# Designing a minibinder for a transthyretin-like protein

The target is a transthyretin/hydroxyisourate hydrolase domain-containing protein from Streptosporangiaceae.

Target sequence: MGIAIQALDGVYGRPAAGVRTRVERMKADRWGDGLQGETDRNGGVLTWRAVEFDAGLYRIVLETDSYFAGLGHYAAYPEVTVVFRIQRPSDTYSLQITLSPYSHSASFSSVE

Starting binder: DDIDIYRYDDDDGFTYFYFHFRDRDFNVDIFASFPNRRRRGRYFIDVFRTPFYRDGDLRVDIFINFYDDDGRLFGFIHISRFFRRRR

Co-folded model of the target and the binder:
């Protein structure tokens, strides 16, 4: 239940703190209103861990351009988006994202 | 395009993958681990190349989707990397 997210900064090898984020659900062929968040000192968004997400198609968007600009880096990606599906709301969903100015990686998994 | 794939299942119920993507213009190494309570061998790899993106840059997107024996997607990896081309 809920979404556990951790954002890591690949330049400095530490959690990516202060990244504005949002999670949105696809509804009627559009991304609907979602939950806003900001990564904490551990790179997570604790409030999303307690949310009951219905089955559906979702995206998480990390506003990484402003994050890297605040560190003095040009970012090749204006934002980072991860699209995923929740099939069973009772499962635990985990998303780990490593951010760098010219690359990123996302690992998504569900645990029954 | 060459893709080397190595898989190791440990005794604690984790599966480890190493993917090495090698191409004339790029290479990417991906290490992944998943708790795998239903042993799974199936994965599907998609590689997208966007040449000349942003004035001659190359963007590579690699998706690896992992499926259990019932055909259910239980995990995925997405790597996106931007390679600057020499001018």
């Amino acid at each position: 239940m809920g979404i556990a997210i951790q954002a890591l900064d690949g330049v400095y090898g530490r959690p990516a703190a202060g990244v504005r984020t949002r999670v949105e659900r696809m509804k009627a062929d559009r991304w609907g209103d979602g939950l806003q968040g900001e990564t904490d000192r551990n790179g997570g968004v604790l409030t999303w861990r307690a949310v009951e997400f219905d089955a559906g198609l979702y995206r998480i968007v990390l506003e990484t351009d402003s994050y890297f600009a605040g560190l003095g880096h040009y970012a090749a990606y204006p934002e980072v988006t991860v699209v995923f599906r929740i099939q069973r709301p009772s499962d635990t969903y985990s998303l780990q994202i490593t951010l760098s100015p010219y690359s990123h990686s996302a690992s998504f998994s569900s645990v029954e | 395009d060459d893709i080397d794939i190595y898989r190791y299942d440990d005794d604690d119920g984790f599966t480890y993958f190493y993917f090495h993507f090698r191409d004339r213009d790029f290479n990417v190494d991906i290490f992944a681990s998943f708790p795998n309570r239903r042993r799974r061998g199936r994965y599907f790899i998609d590689v997208f190349r966007t040449p000349f993106y942003r004035d001659g840059d190359l963007r590579v997107d690699i998706f690896i989707n992992f499926y259990d024996d019932d055909g259910r997607l239980f995990g995925f990896i997405h790597i996106s990397r931007f390679f600057r081309r020499r001018r």

Every structure and change in binding described here is a computational prediction, not a measurement.

## The pairing strand and its surroundings

Are R38K and S80N together a good idea for binding?

Prediction: No, binding drops sharply. In the binder's sixth strand, Ser80 pairs backbones with target His104 and hydrogen-bonds to target Tyr77, while loop residue Arg38 only grazes target Glu112. The candidate has no reliable docked arrangement. Losing serine seems the likelier cause, but the substitutions are not separated.

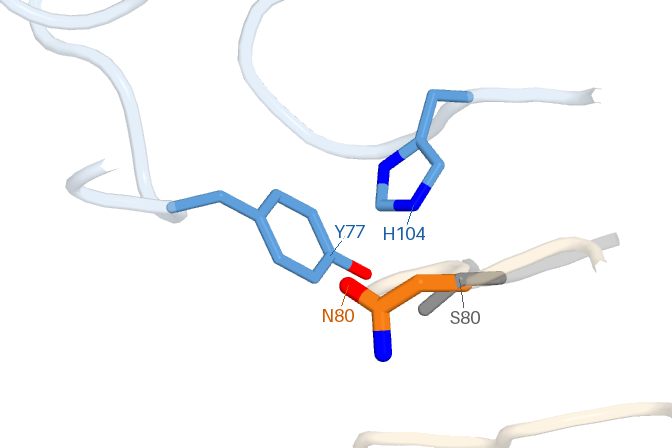
S80N overlaid on the parent's pose near target Tyr77 and His104, with the old side chain gray, the new one orange and target residues blue. Throughout, dashed lines are the polar contacts of just the one model drawn; a bond that most other predictions lack is treated as absent in the text.

Is the F34E candidate a better binder than the parent sequence?

Prediction: No, it is a far poorer one. Phe34, in the binder's third strand, has no steady target contact, yet with glutamate the complex cannot be modelled confidently. Contacts do not explain this; a charge here may disturb the binder's fold.

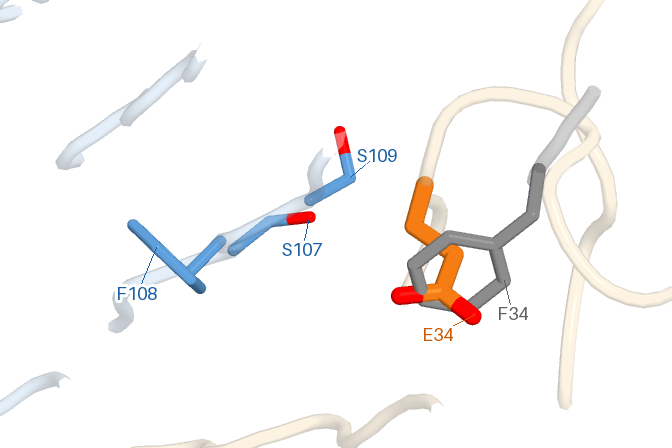
F34E overlaid on the parent's pose near target Ser107, Phe108 and Ser109.

Following S80H, how does the binder compare with the parent sequence?

Prediction: It binds much worse. Replacing binder Ser80 alone is enough to leave the docking uncertain. Its place against target Tyr77 and His104 probably suits a small hydroxyl-bearing side chain better than a ring.

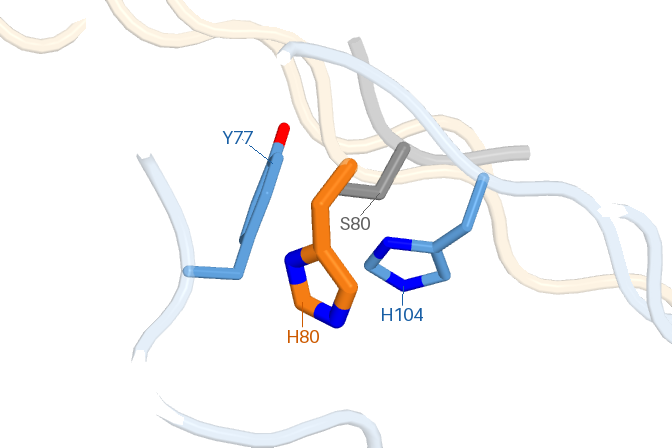
S80H overlaid on the parent's pose near target Tyr77 and His104.

Does the candidate with I79Q and R81Y bind less well?

Prediction: Yes, far less well. On the binder's sixth strand, Ile79 rests against target Ser105, while Arg81 meets target Ser103 and makes a backbone hydrogen bond to target Tyr77. No convincing placement emerges with glutamine and tyrosine, and neither can be blamed alone.

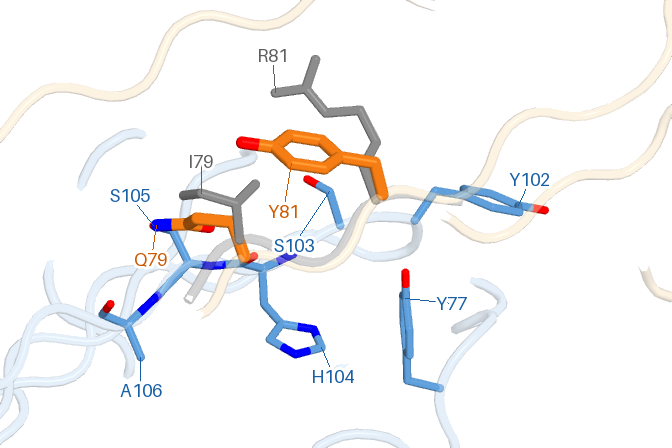
I79Q and R81Y overlaid on the parent's pose near target Tyr77, Ser103 and Ser105.

## The strand's ends and flanking loops

Does R72F do anything to binding?

Prediction: Not really, it is neutral here. Binder loop residue Arg72 forms a salt bridge with target Glu112 but lies near the like-charged target Arg88. Phenylalanine instead leans on target Gln87 and Arg88, so lost attraction may be offset by new packing and less repulsion.

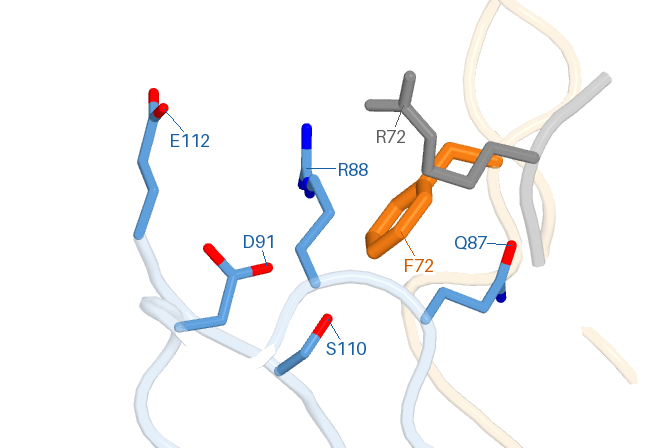
R72F beside target Gln87, Arg88 and Glu112.

And R72V: good idea or bad idea?

Prediction: Neither, binding holds steady. Valine only brushes target Gln87 and Arg88, suggesting that arginine's attraction and repulsion roughly cancel in this background. The starting design remains the parent sequence.

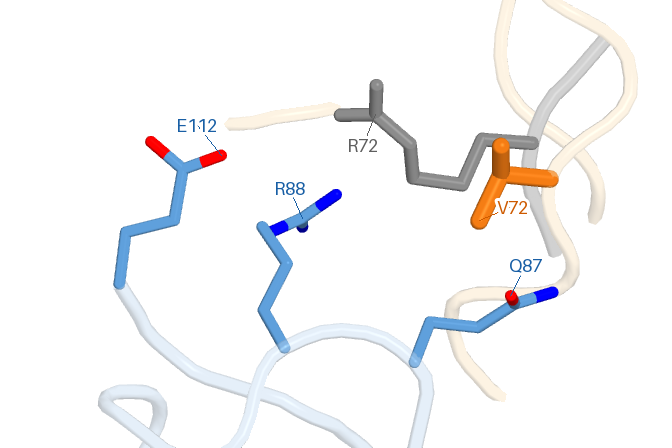
R72V beside target Gln87, Arg88 and Glu112.

Do F82Y and R84M make a better binder?

Prediction: Yes, they do, and both are carried forward. In the sixth strand, binder Tyr82 keeps the packing against target Ala76, Tyr77 and Tyr102 and adds a backbone hydrogen bond to that Tyr77. In the following loop, binder Met84 settles against target Tyr102, which arginine scarcely reaches; methionine's flexible, nonpolar chain suits an aromatic face. Binder Phe74 also gains a backbone hydrogen bond to target Ser110. Either substitution could account for the gain.

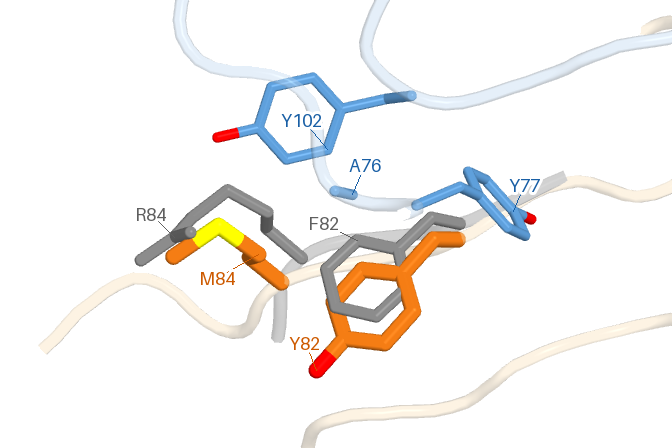
F82Y and R84M beside target Ala76, Tyr77 and Tyr102.

After I77N and Y82W, how does the binder compare with the new parent sequence?

Prediction: It binds comparably, and neither substitution is kept. Binder Asn77, in the sixth strand, hydrogen-bonds to target Ser107, which isoleucine only skims. Binder Trp82 reproduces tyrosine's contacts, suggesting room for a larger ring, though opposing effects could be cancelling.

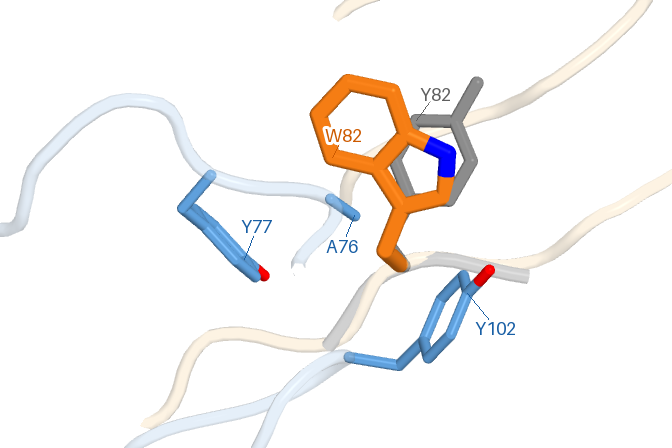
Y82W beside target Ala76, Tyr77 and Tyr102.

## Along the paired strands

Does the S80G candidate bind less well than the parent sequence?

Prediction: Yes, much less well. Glycine removes the binder side chain that hydrogen-bonds to target Tyr77, and no dependable complex emerges. Smallness alone appears insufficient, which points to serine's hydroxyl or to glycine's tendency to loosen strands.

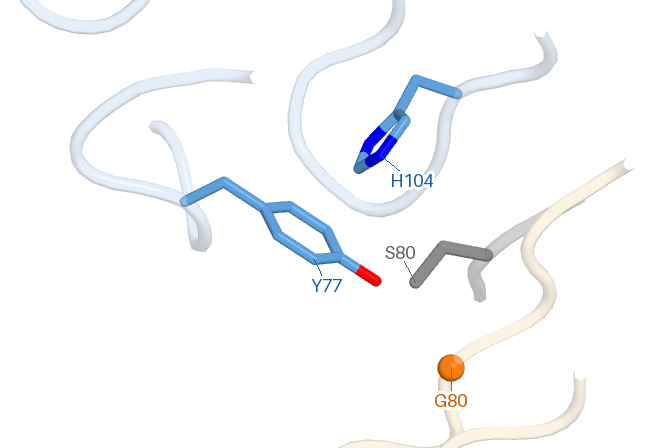
S80G overlaid on the parent's pose near target Tyr77 and His104.

Do F74M and I79L affect binding at all?

Prediction: Yes, they weaken it. Binder Met74 keeps the backbone pairing with target Ser110 but lacks phenylalanine's additional hydrogen bond there. Binder Leu79 sits more firmly against target Ser105, and binder Arg72 trades a hydrogen bond with target Gln87 for the salt bridge to target Glu112. Both new residues favor strands less than those they replace, which may contribute.

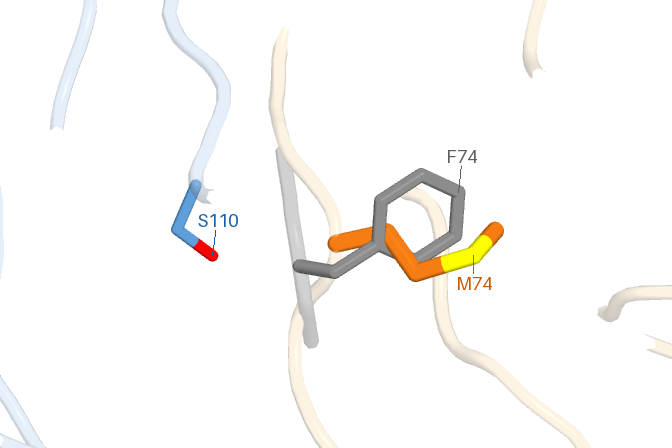
F74M beside target Ser110.

Is combining G75R with F76Y a good idea or a bad one?

Prediction: A bad one; binding falls steeply. Binder Gly75 lightly touches target Phe108 and Ser109, while binder Phe76 nestles among target Val82, Phe84 and Phe108. The candidate cannot be placed with confidence. Arginine may crowd the strand, or tyrosine's hydroxyl may suit that hydrophobic patch poorly.

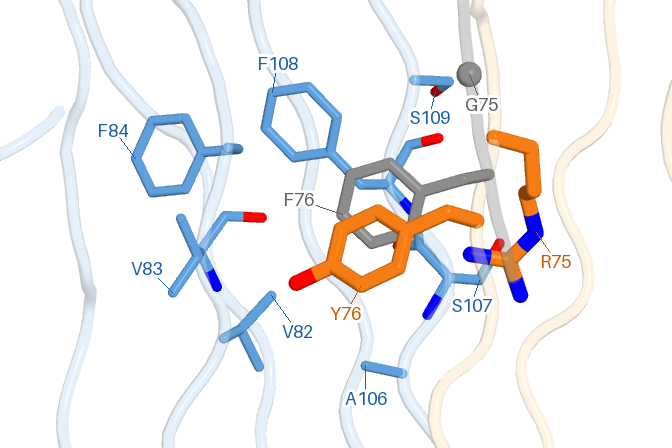
G75R and F76Y overlaid on the parent's pose near target Val82, Phe84, Phe108 and Ser109.

Is the I77V version a better binder than the parent sequence?

Prediction: Yes, and it becomes the parent sequence. Like isoleucine, binder Val77 hardly contacts target Ala106 and Ser107, so direct contacts do not explain the gain. A backbone hydrogen bond to target Tyr77 shifts from binder Tyr82 to Ser80, and binder Arg72 loses its bond to target Gln87. The strand may sit a little differently.

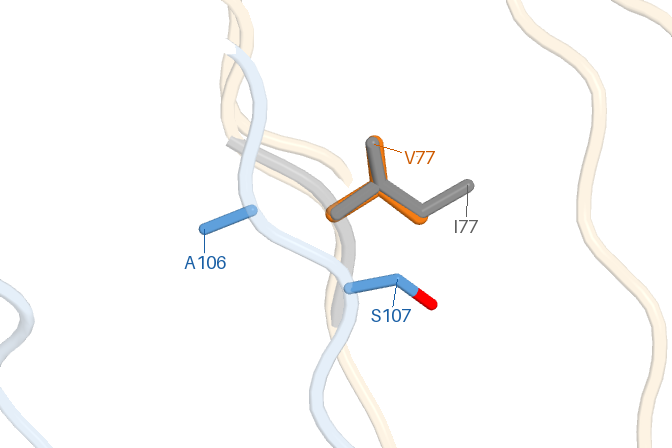
I77V beside target Ala106 and Ser107.

## The loop facing target Arg88

With Y53F and R72F, how does binding compare?

Prediction: It is far worse. Binder loop position 53 has no steady target contact with either ring. Binder Phe72 meets target Gln87 but gives up arginine's salt bridge to target Glu112 and its packing against target Arg88. Binder Arg81 also loses its hydrogen bond to target Ser103.

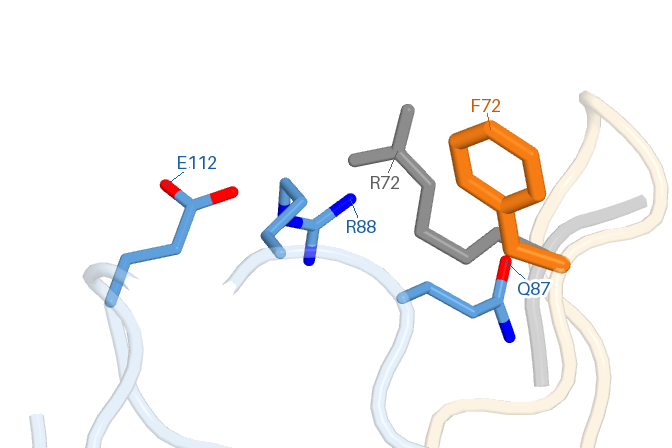
R72F beside target Gln87, Arg88 and Glu112.

Does the candidate with Y43F and R72F bind less well?

Prediction: Yes, by a wide margin. Position 43, in the binder's fourth strand, makes no lasting target contact before or after. Binder Phe72 lies against target Gln87 and Arg88 without the salt bridge. Binder Ser80 loses backbone hydrogen bonds to target Tyr77 and Ser103, although binder Tyr82 picks up the former.

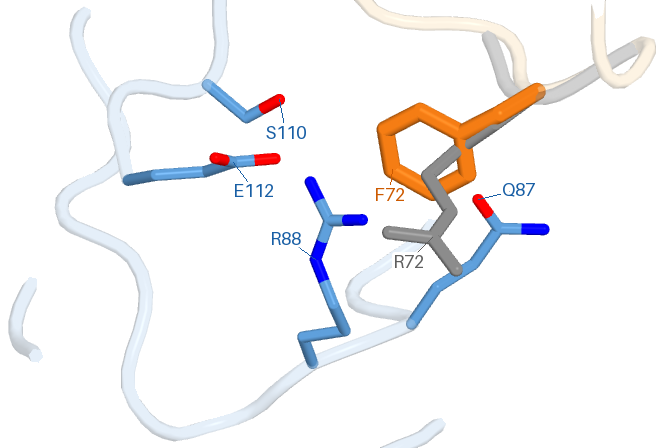
R72F beside target Gln87, Arg88, Ser110 and Glu112.

Do R72T and F76I make any difference to binding?

Prediction: Yes, they weaken it greatly. Binder Thr72 loses the salt bridge and scarcely reaches target Gln87 and Arg88. Binder Ile76 retains its backbone pairing but packs only against target Phe84, leaving target Val82 and Phe108. Isoleucine probably cannot span the patch, though either substitution may contribute.

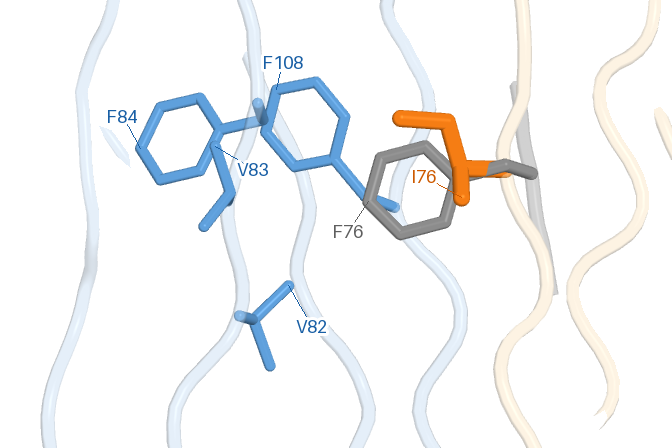
F76I beside target Val82, Phe84 and Phe108.

Is R72F alone a good idea in this parent sequence?

Prediction: No, binding drops. Binder Phe72 packs against target Gln87 at the cost of the salt bridge, and hydrogen bonds from binder Ser80 and Arg81 are lost or rearranged. A substitution that is neutral in one background can thus be costly in another. The steeper predicted drops with Y53F or Y43F added suggest that those hydroxyls matter too, perhaps within the binder's fold.

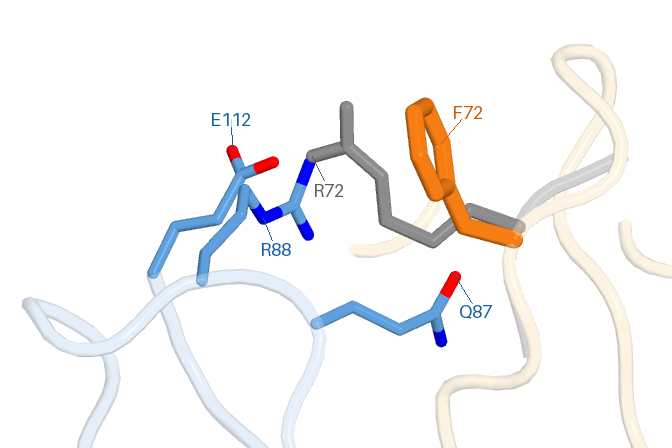
R72F beside target Gln87, Arg88 and Glu112.

## Around target Tyr77 and Tyr102

Following S80G, how does the binder compare with the current parent sequence?

Prediction: It binds far worse. Binder Gly80 keeps the backbone pairing with target His104 but none of serine's packing or other hydrogen bonds. Binder Phe34 and Ile79 lose their packing as well, and new hydrogen bonds from binder Arg54 and Arg81 apparently fail to compensate.

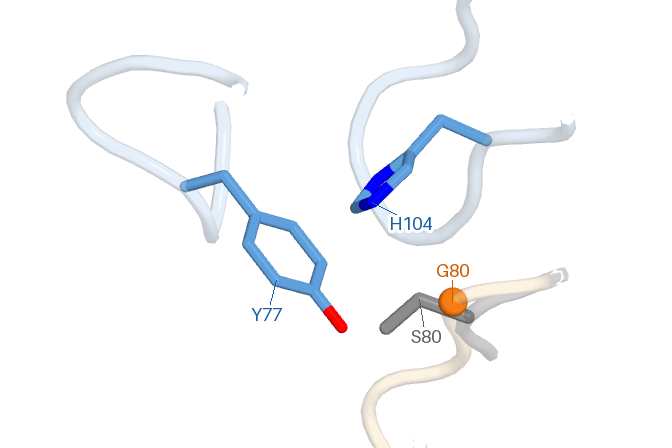
S80G beside target Tyr77 and His104.

Does M84R change binding at all?

Prediction: Yes, it weakens it. Binder Met84 rests on target Tyr102, whereas arginine finds no steady contact. This reversal isolates position 84 and supports a role for methionine's packing in the earlier paired gain.

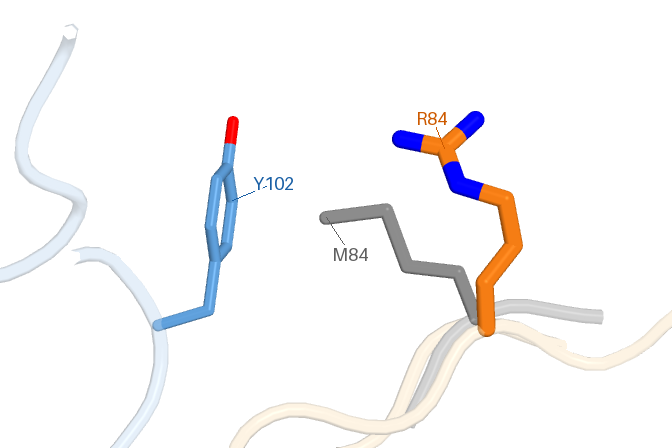
M84R beside target Tyr102.

## The whole interface

The best design carries I77V, F82Y and R84M. It is predicted to bind far better than the start, through a confidently modelled interface.

Final binder: DDIDIYRYDDDDGFTYFYFHFRDRDFNVDIFASFPNRRRRGRYFIDVFRTPFYRDGDLRVDIFINFYDDDGRLFGFVHISRYFMRRR

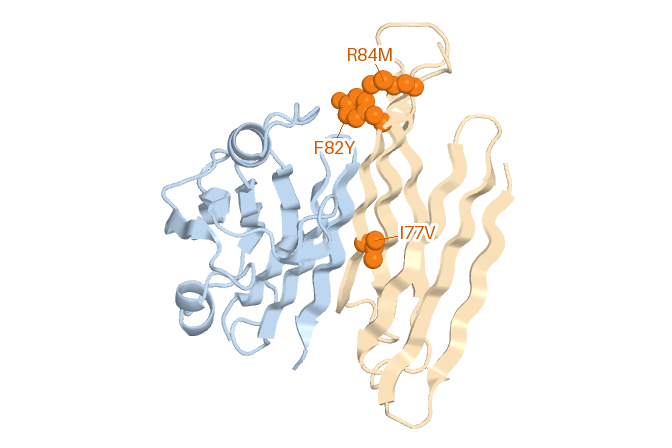
The final complex, with the target pale blue, the binder pale orange and side chains that differ from the start as orange spheres.

The predictions favor a binder that extends the target's sheet, with binder positions 74, 76, 78, 80 and 82 pairing backbones with target Ser110, Phe108, Ala106, His104 and Tyr102. Along that strand they favor serine at 80 beside target Tyr77, phenylalanine at 76 across the hydrophobic patch, and valine over isoleucine at 77. An aromatic ring at binder position 82 covers target Ala76, Tyr77 and Tyr102, though tyrosine's own benefit is not isolated. In the binder's loops, they favor methionine at 84 against target Tyr102 and, in the final background, arginine at 72 near target Glu112.

They argue against replacing binder Ser80 with either bulkier residues or glycine, and against glutamate at 34. Substitutions at binder positions 74, 75, 76, 79 and 81 also fare poorly, though only pairs are tested. Even binder Tyr43 and Tyr53, which lack steady target contacts, appear worth keeping.